# Designing a nanobody against dephospho-CoA kinase

The target is bacterial dephospho-CoA kinase: MILIALTGGIGSGKSRAAAILEEFGAHSISADRLARETLERGEDGYNEVVAFFGDEILSEGQIDRQKLAKIVFNDAEALEKLESITHPLVRNKFISETRTLPENAVVVYEIPLLAESISRQKQLDFDHVIVLESNTELRIARLVERGMSAKDAQLRIATQHSDEQRKKIATHLINNEGTLEELMSELSAWWKTFISPDFAK

The starting nanobody, numbered sequentially rather than by an antibody scheme: EVKLVESGGGLVQPGGSLRLSCAASGFTFSKRLMGWYRQTPGKQRDLVADINVFGETNYGDSVKGRFTISRDNTKNTVYLQMNSLKPEDTAVYYCARRERVDDEYYYYWGQGTQVTVSS

Here is the predicted structure of the unmutated complex.
Amino acid sequence: MILIALTGGIGSGKSRAAAILEEFGAHSISADRLARETLERGEDGYNEVVAFFGDEILSEGQIDRQKLAKIVFNDAEALEKLESITHPLVRNKFISETRTLPENAVVVYEIPLLAESISRQKQLDFDHVIVLESNTELRIARLVERGMSAKDAQLRIATQHSDEQRKKIATHLINNEGTLEELMSELSAWWKTFISPDFAK
Amino acid sequence: EVKLVESGGGLVQPGGSLRLSCAASGFTFSKRLMGWYRQTPGKQRDLVADINVFGETNYGDSVKGRFTISRDNTKNTVYLQMNSLKPEDTAVYYCARRERVDDEYYYYWGQGTQVTVSS
């Protein structure tokens, strides 16, 4: 199994890059999807998060991700508590999903906080770490297109790890400031260099 | 609109061969990974083989060495050459395109073609 981390700041285009790598034959797993699954009603993550944050984070019996996001956005201790509950559960779901895959699978794990994960725990041993780069204006525009206010987009970008911290963990930096075709071309060259030799085995 | 049409299934004796075809339309075929899956009654659909945009192939363990997937981007068609067929290869075979939308997987399936291996 080849394990690839795909990371970058919010609005950097991780989902688009993951979709392209799937057309090359990778199996992509989104940490955001796994996190949402841990917070579904009936899951351990739901019970623990509601127990800590209280019922005010609910809408119709479901965790309202916008309400939760607003609470943790301005409260570093609340965010740390939320992550202490969700990160182990997300990690376990990731491991469990990868165990259902063939031994020769190429797995892409889309993870926004890889730098923190690597520095704290080495439970995942990535063969490659792809970091996507995009300028701030493009990231804001993409987030606004998805329904976020420009002010909220600016604040979320400002609270994430800097580009310098992400570069420290990268085995490969890929610019996503051009067209879809340009991104596909860069990912194709990368795949041909680092994946295709082992994939044919 | 995505459309996948399988053909080439049928009844064959053990040790025989079949070639399946899947004609694709409604998307840019040359830029998509294509796959063949199979399903026996009461079971999930299993990956038989897939082929990426570079022509690199992947096979399920039970068919490796016996089956060959290929594609013709000029005809928007993916093929499955099945050799040395066994009774356990009896299934409905589906052509598929997998797509990720946001962070959810979505499959486009054909109608399926029956392959029956018996004497």

All structures here, and every verdict on whether binding rises, falls or holds, come from computation rather than measurement.

## Candidate 1

Problem: What do Glu56Asn and Arg100Tyr do to the starting nanobody?

Solution: Computed binding stays about level, so the starting design remains the current lead. In CDR2, Asn56 keeps target Phe199 but loses hydrogen bonds to Trp191 and Ser196. In CDR3, Tyr100 trades a salt bridge with target Glu110 for a hydrogen bond and adds packing against Ala18 and Ser28. Losses and gains may cancel.

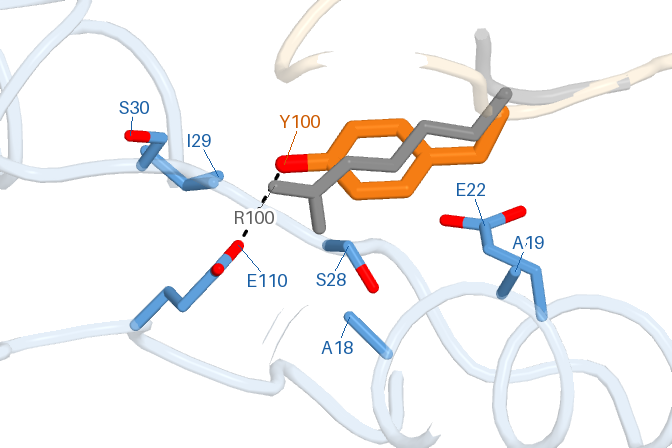
Arg100Tyr, with the old side chain gray and the new one orange, beside target Ala18, Glu22, Ser28 and Glu110 in blue. Here and below, any dashes link polar atoms that lie close in one sampled model; some don't hold up in repeat predictions, and the text doesn't count them.

## Candidate 2

Problem: How does Lys31Arg in CDR1 fare with Asn52Met in CDR2?

Solution: Predicted binding hardly changes, and neither is kept. Arg31 reaches target Met184 and Ser185, while Met52 gives up a hydrogen bond to the target's Phe24 backbone and touches Gly25. The binder shifts, and its residues 56 and 58 lose their hydrogen bonds.

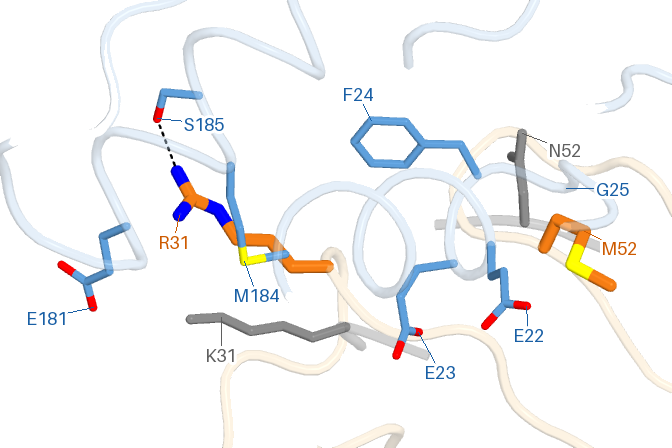
Asn52Met and Lys31Arg with target Phe24, Gly25, Met184 and Ser185.

## Candidate 3

Problem: What follows from Lys31Glu with Asn58Leu?

Solution: Computed binding goes up, making this the current lead. In CDR2, Asn58 made a hydrogen bond to target Asn104; leucine instead nestles against loop residues Pro102, Asn104 and Ala105, plus Phe199. The binder's Leu47 and Asp61 also engage that loop. Since Glu31 scarcely reaches the target, covering this largely nonpolar patch is the likelier explanation, though neither substitution is tested alone.

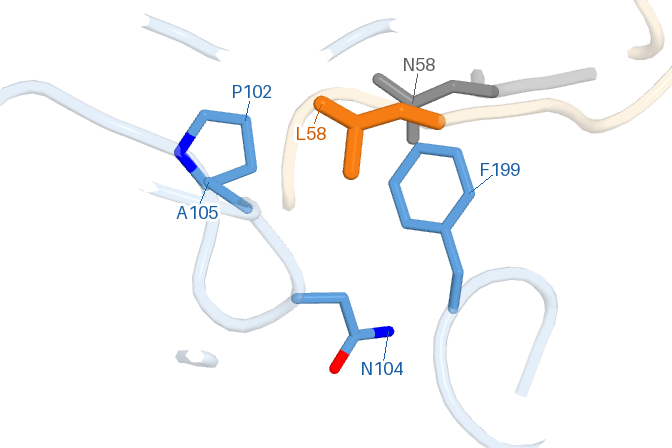
Asn58Leu with target Pro102, Asn104, Ala105 and Phe199.

## Candidate 4

Problem: What if Leu58Asn accompanies Arg100Tyr?

Solution: This is a poorer predicted binder and is set aside. Tyr100 makes the same contacts as in candidate 1. Asn58 recovers its hydrogen bond to target Asn104, which apparently does not repay the lost packing.

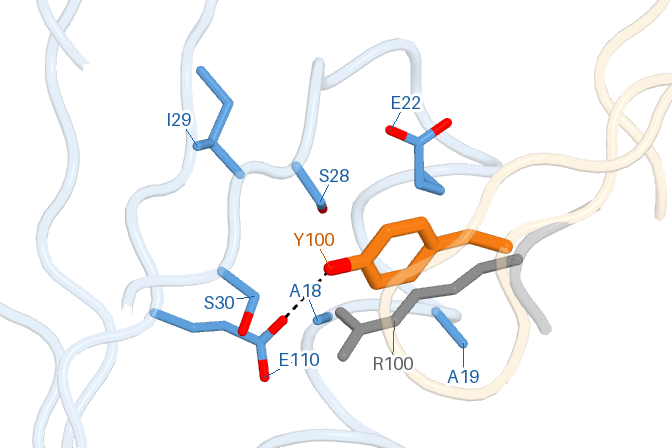
Arg100Tyr with target Ala18, Glu22, Ser28 and Glu110.

## Candidate 5

Problem: How do Arg32His, Arg100Tyr and Asp103Gly fare together?

Solution: Computed binding rises, and all three enter the current lead. In CDR1, His32 replaces a salt bridge to target Glu23 with a hydrogen bond and packing. Tyr100 lays its ring against target Ala18, Glu22 and Ser28 while hydrogen bonding to Glu110. In CDR3, Gly103 surrenders a salt bridge to target Arg36 but bonds to Arg33 through its backbone. Close fit may matter more than charge pairing here, although the credit cannot be divided.

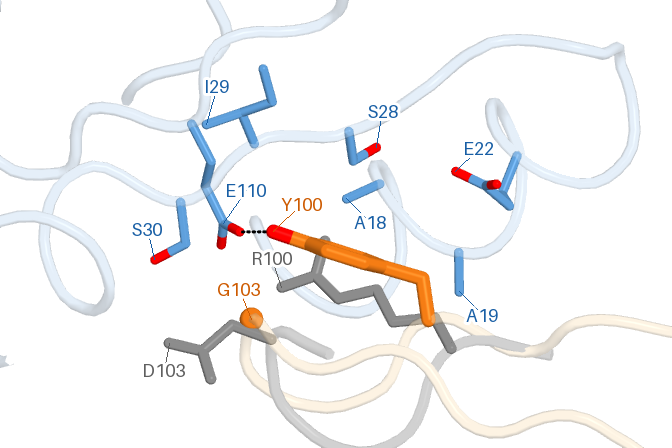
Arg100Tyr and Asp103Gly with target Ala18, Glu22, Ser30 and Glu110.

## Candidate 6

Problem: Where do His32Tyr and Leu58Asn take the design?

Solution: Computed binding drops sharply; the current lead stands. Tyr32 still rests on target Glu23 but lacks histidine's hydrogen bond, and Asn58 only grazes target Asn104. The binder's Leu33, Leu47 and Asp50 lose contacts too, suggesting a wider loosening.

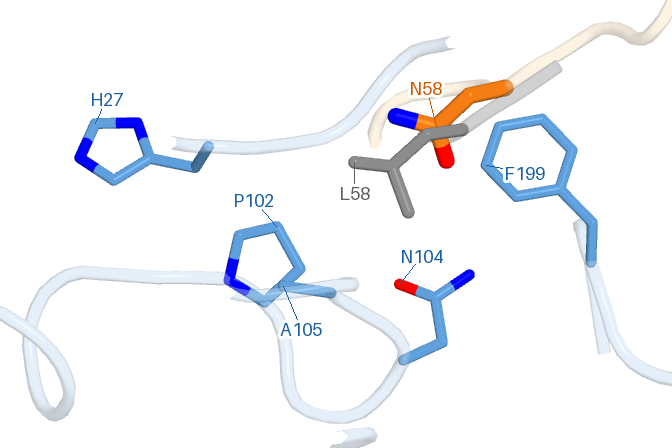
Leu58Asn with target Pro102, Asn104, Ala105 and Phe199.

## Candidate 7

Problem: What about two asparagines in CDR2, Glu56Asn and Leu58Asn?

Solution: The result is a much poorer predicted binder and is discarded. The shorter, neutral Asn56 loses the hydrogen bonds to target Trp191 and Ser196, Asn58 finds no lasting partner, and the binder shifts. Two neighbouring anchors seem to go at once.

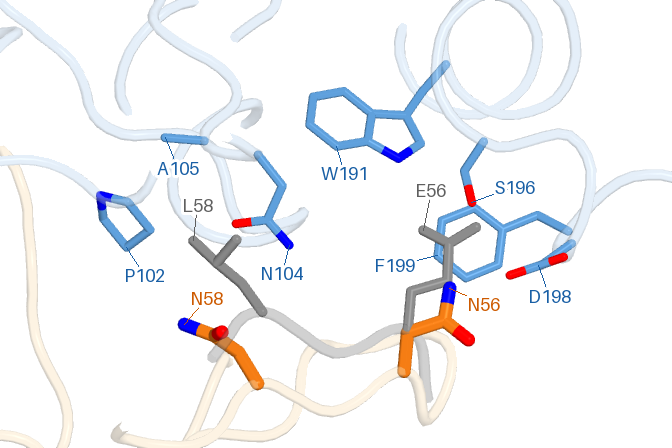
Glu56Asn and Leu58Asn with target Asn104, Trp191, Ser196 and Phe199.

## Candidate 8

Problem: What happens when Tyr100Arg joins Glu56Asn and Leu58Asn?

Solution: Computed binding falls far below that of the current lead, which stays. Arg100 forms salt bridges with target Glu22 and Glu110 but lacks tyrosine's packing. Those charge pairs apparently cannot offset this loss and that of the same two CDR2 anchors.

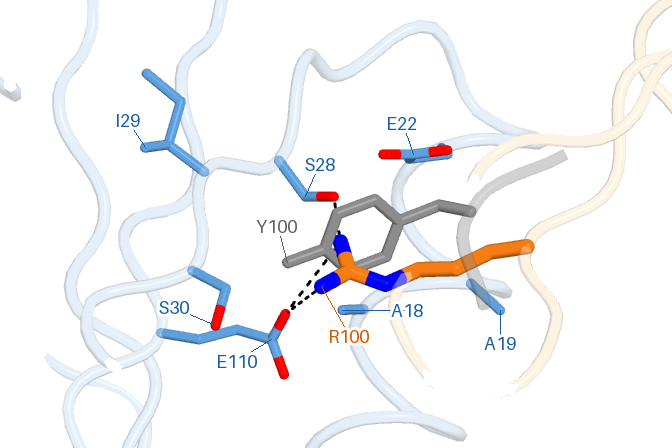
Tyr100Arg with target Glu22, Ser28 and Glu110.

## Candidate 9

Problem: How does CDR3 respond to Arg98His, Glu104Trp and Tyr105Asn?

Solution: Computed binding goes down steeply, and none is retained. In the current lead, Arg98 pairs with target Glu22, Glu104 with target Arg36, and Tyr105 hydrogen bonds to target Glu22 and Ser28. Disrupting these may explain the drop, but the candidate cannot be placed reliably, so its contacts are unknown.

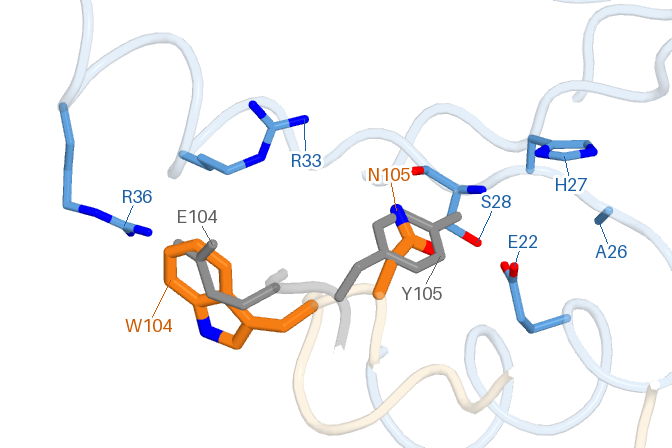
Tyr105Asn and Glu104Trp, laid onto the current lead's pose, with target Glu22, Ser28 and Arg36.

## Candidate 10

Problem: What do Glu56Asn and Tyr100Arg do with Leu58 in place?

Solution: They give a far poorer predicted binder and are dropped. Glu56's hydrogen bonds and Tyr100's packing are plausible losses, but no trustworthy arrangement emerges to confirm this. Keeping Leu58 is not enough.

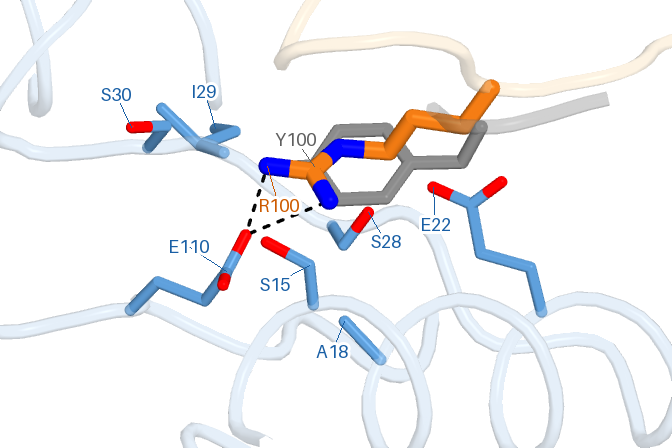
Tyr100Arg with target Ala18, Glu22, Ser28 and Glu110.

## Candidate 11

Problem: What is the effect of Arg98Tyr with Tyr100Gln?

Solution: Computed binding plunges, leaving the current lead unchanged. The pair removes a positive charge and an aromatic ring from positions facing target Glu22. Either could matter; the modelled complex is too uncertain to say.

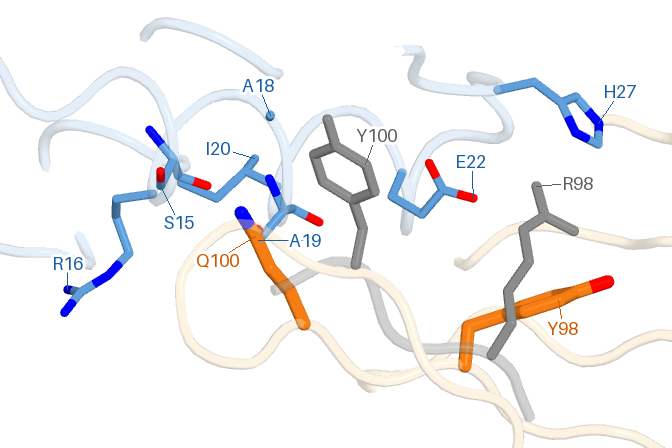
Tyr100Gln and Arg98Tyr, overlaid on the current lead's pose, with target Ala18, Ala19, Glu22 and His27.

## Candidate 12

Problem: How do Glu31Gln, Leu33Met and Leu58Asn combine?

Solution: Computed binding goes down, so none carries forward. Gln31 stays peripheral, and Met33 reproduces leucine's contacts with target Glu23 and Gly25. Asn58 again loses the packing around target Pro102, making it the likeliest cause.

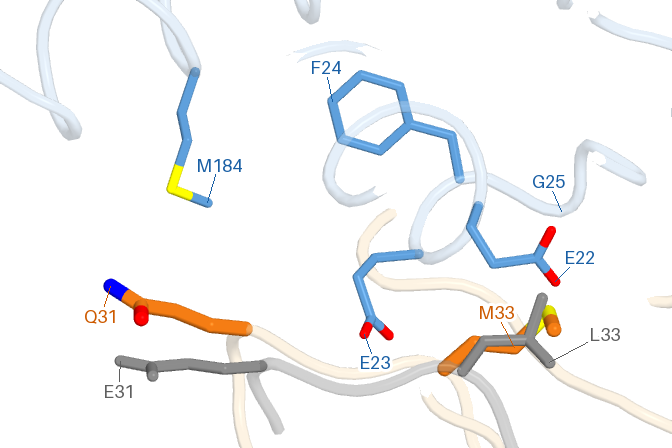
Leu33Met and Glu31Gln with target Glu23, Gly25 and Met184.

## Candidate 13

Problem: What comes of Phe54Met with Arg98Tyr?

Solution: Predicted binding is much weaker, and the current lead holds. In CDR2, Phe54 sits against target Phe24, Ser188, Trp191 and Lys192, a partly aromatic site that flexible methionine may fill less well. Arg98's charge also goes, however, and without a dependable structure the cause stays open.

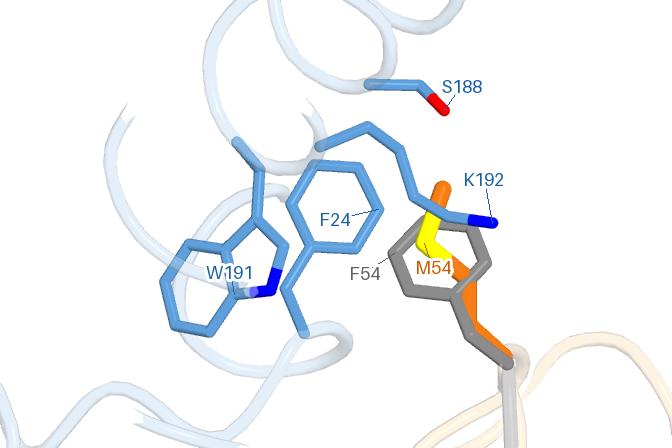
Phe54Met, superimposed on the current lead's pose, with target Phe24, Ser188, Trp191 and Lys192.

## Candidate 14

Problem: What do Leu58Asn and Tyr100Arg do with Glu56 in place?

Solution: Computed binding falls heavily, and both are rejected. Arg100 pairs with target Glu22 and Glu110 but leaves Ala18, while Asn58 merely brushes target Asn104. Again, added salt bridges do not appear to make up for lost packing.

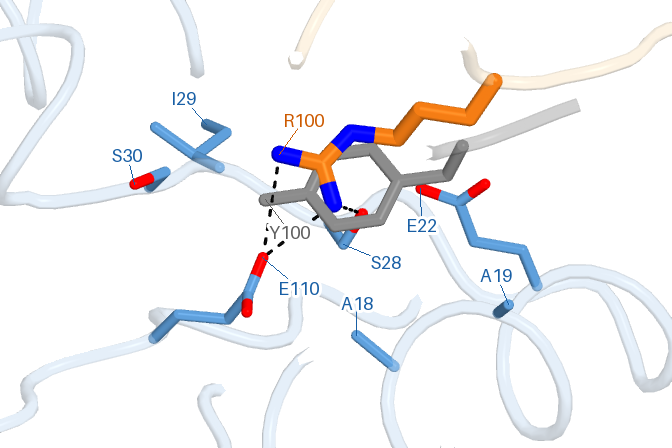
Tyr100Arg with target Ala18, Glu22 and Glu110.

## Candidate 15

Problem: How does Glu56Asp fare with Tyr105Arg?

Solution: This is a better predicted binder and becomes the current lead. Asp56 keeps the hydrogen bonds to target Trp191 and Ser196 that similarly sized asparagine loses, suggesting that the carboxylate matters more than length. Arg105 turns a hydrogen bond with target Glu22 into a salt bridge, engages His27 and retains the bond to the Ser28 backbone. That may drive the gain, but neither substitution is isolated.

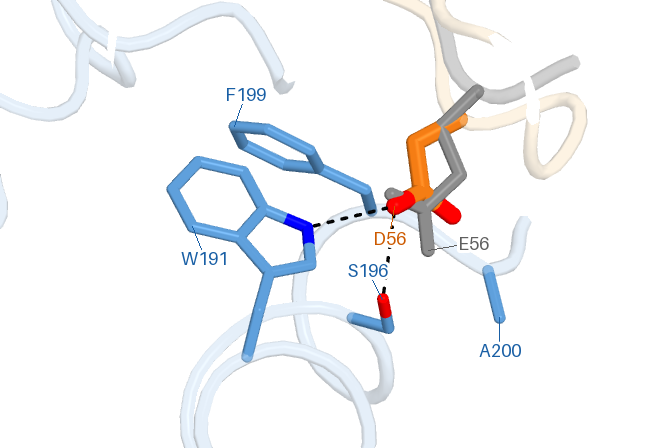
Glu56Asp with target Trp191, Ser196 and Phe199.

## What the predictions favor

Candidate 15 is the best design overall, a far better predicted binder than the start. It carries Lys31Glu, Arg32His, Glu56Asp, Asn58Leu, Arg100Tyr, Asp103Gly and Tyr105Arg: EVKLVESGGGLVQPGGSLRLSCAASGFTFSEHLMGWYRQTPGKQRDLVADINVFGDTLYGDSVKGRFTISRDNTKNTVYLQMNSLKPEDTAVYYCARREYVDGERYYYWGQGTQVTVSS

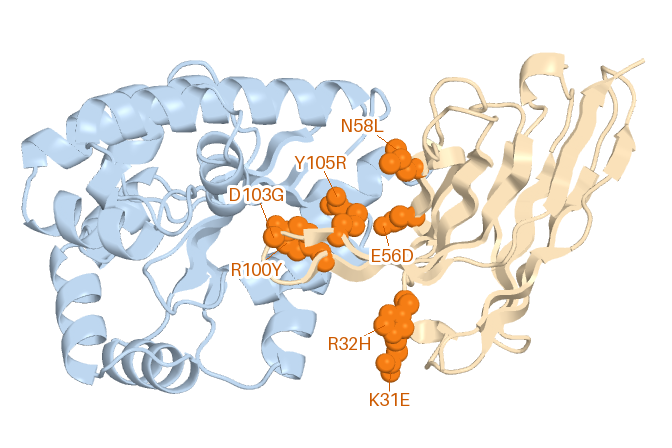
The final complex, with the target pale blue, the binder pale orange and side chains that differ from the start as orange spheres.

In CDR2, the predictions favor nonpolar Leu58 against the target loop around Pro102, a carboxylate at 56 for target Trp191 and Ser196, and probably aromatic Phe54. In CDR3, they favor arginines at 98 and 105 around target Glu22. Tyr100 offers packing plus a hydrogen bond to target Glu110, though it improves computed binding only when introduced with His32 and Gly103.

Because the substitutions come in groups, these preferences are inferences. The predictions argue against asparagine at 56 or 58, against replacing Arg98, and against giving up close packing merely to gain salt bridges.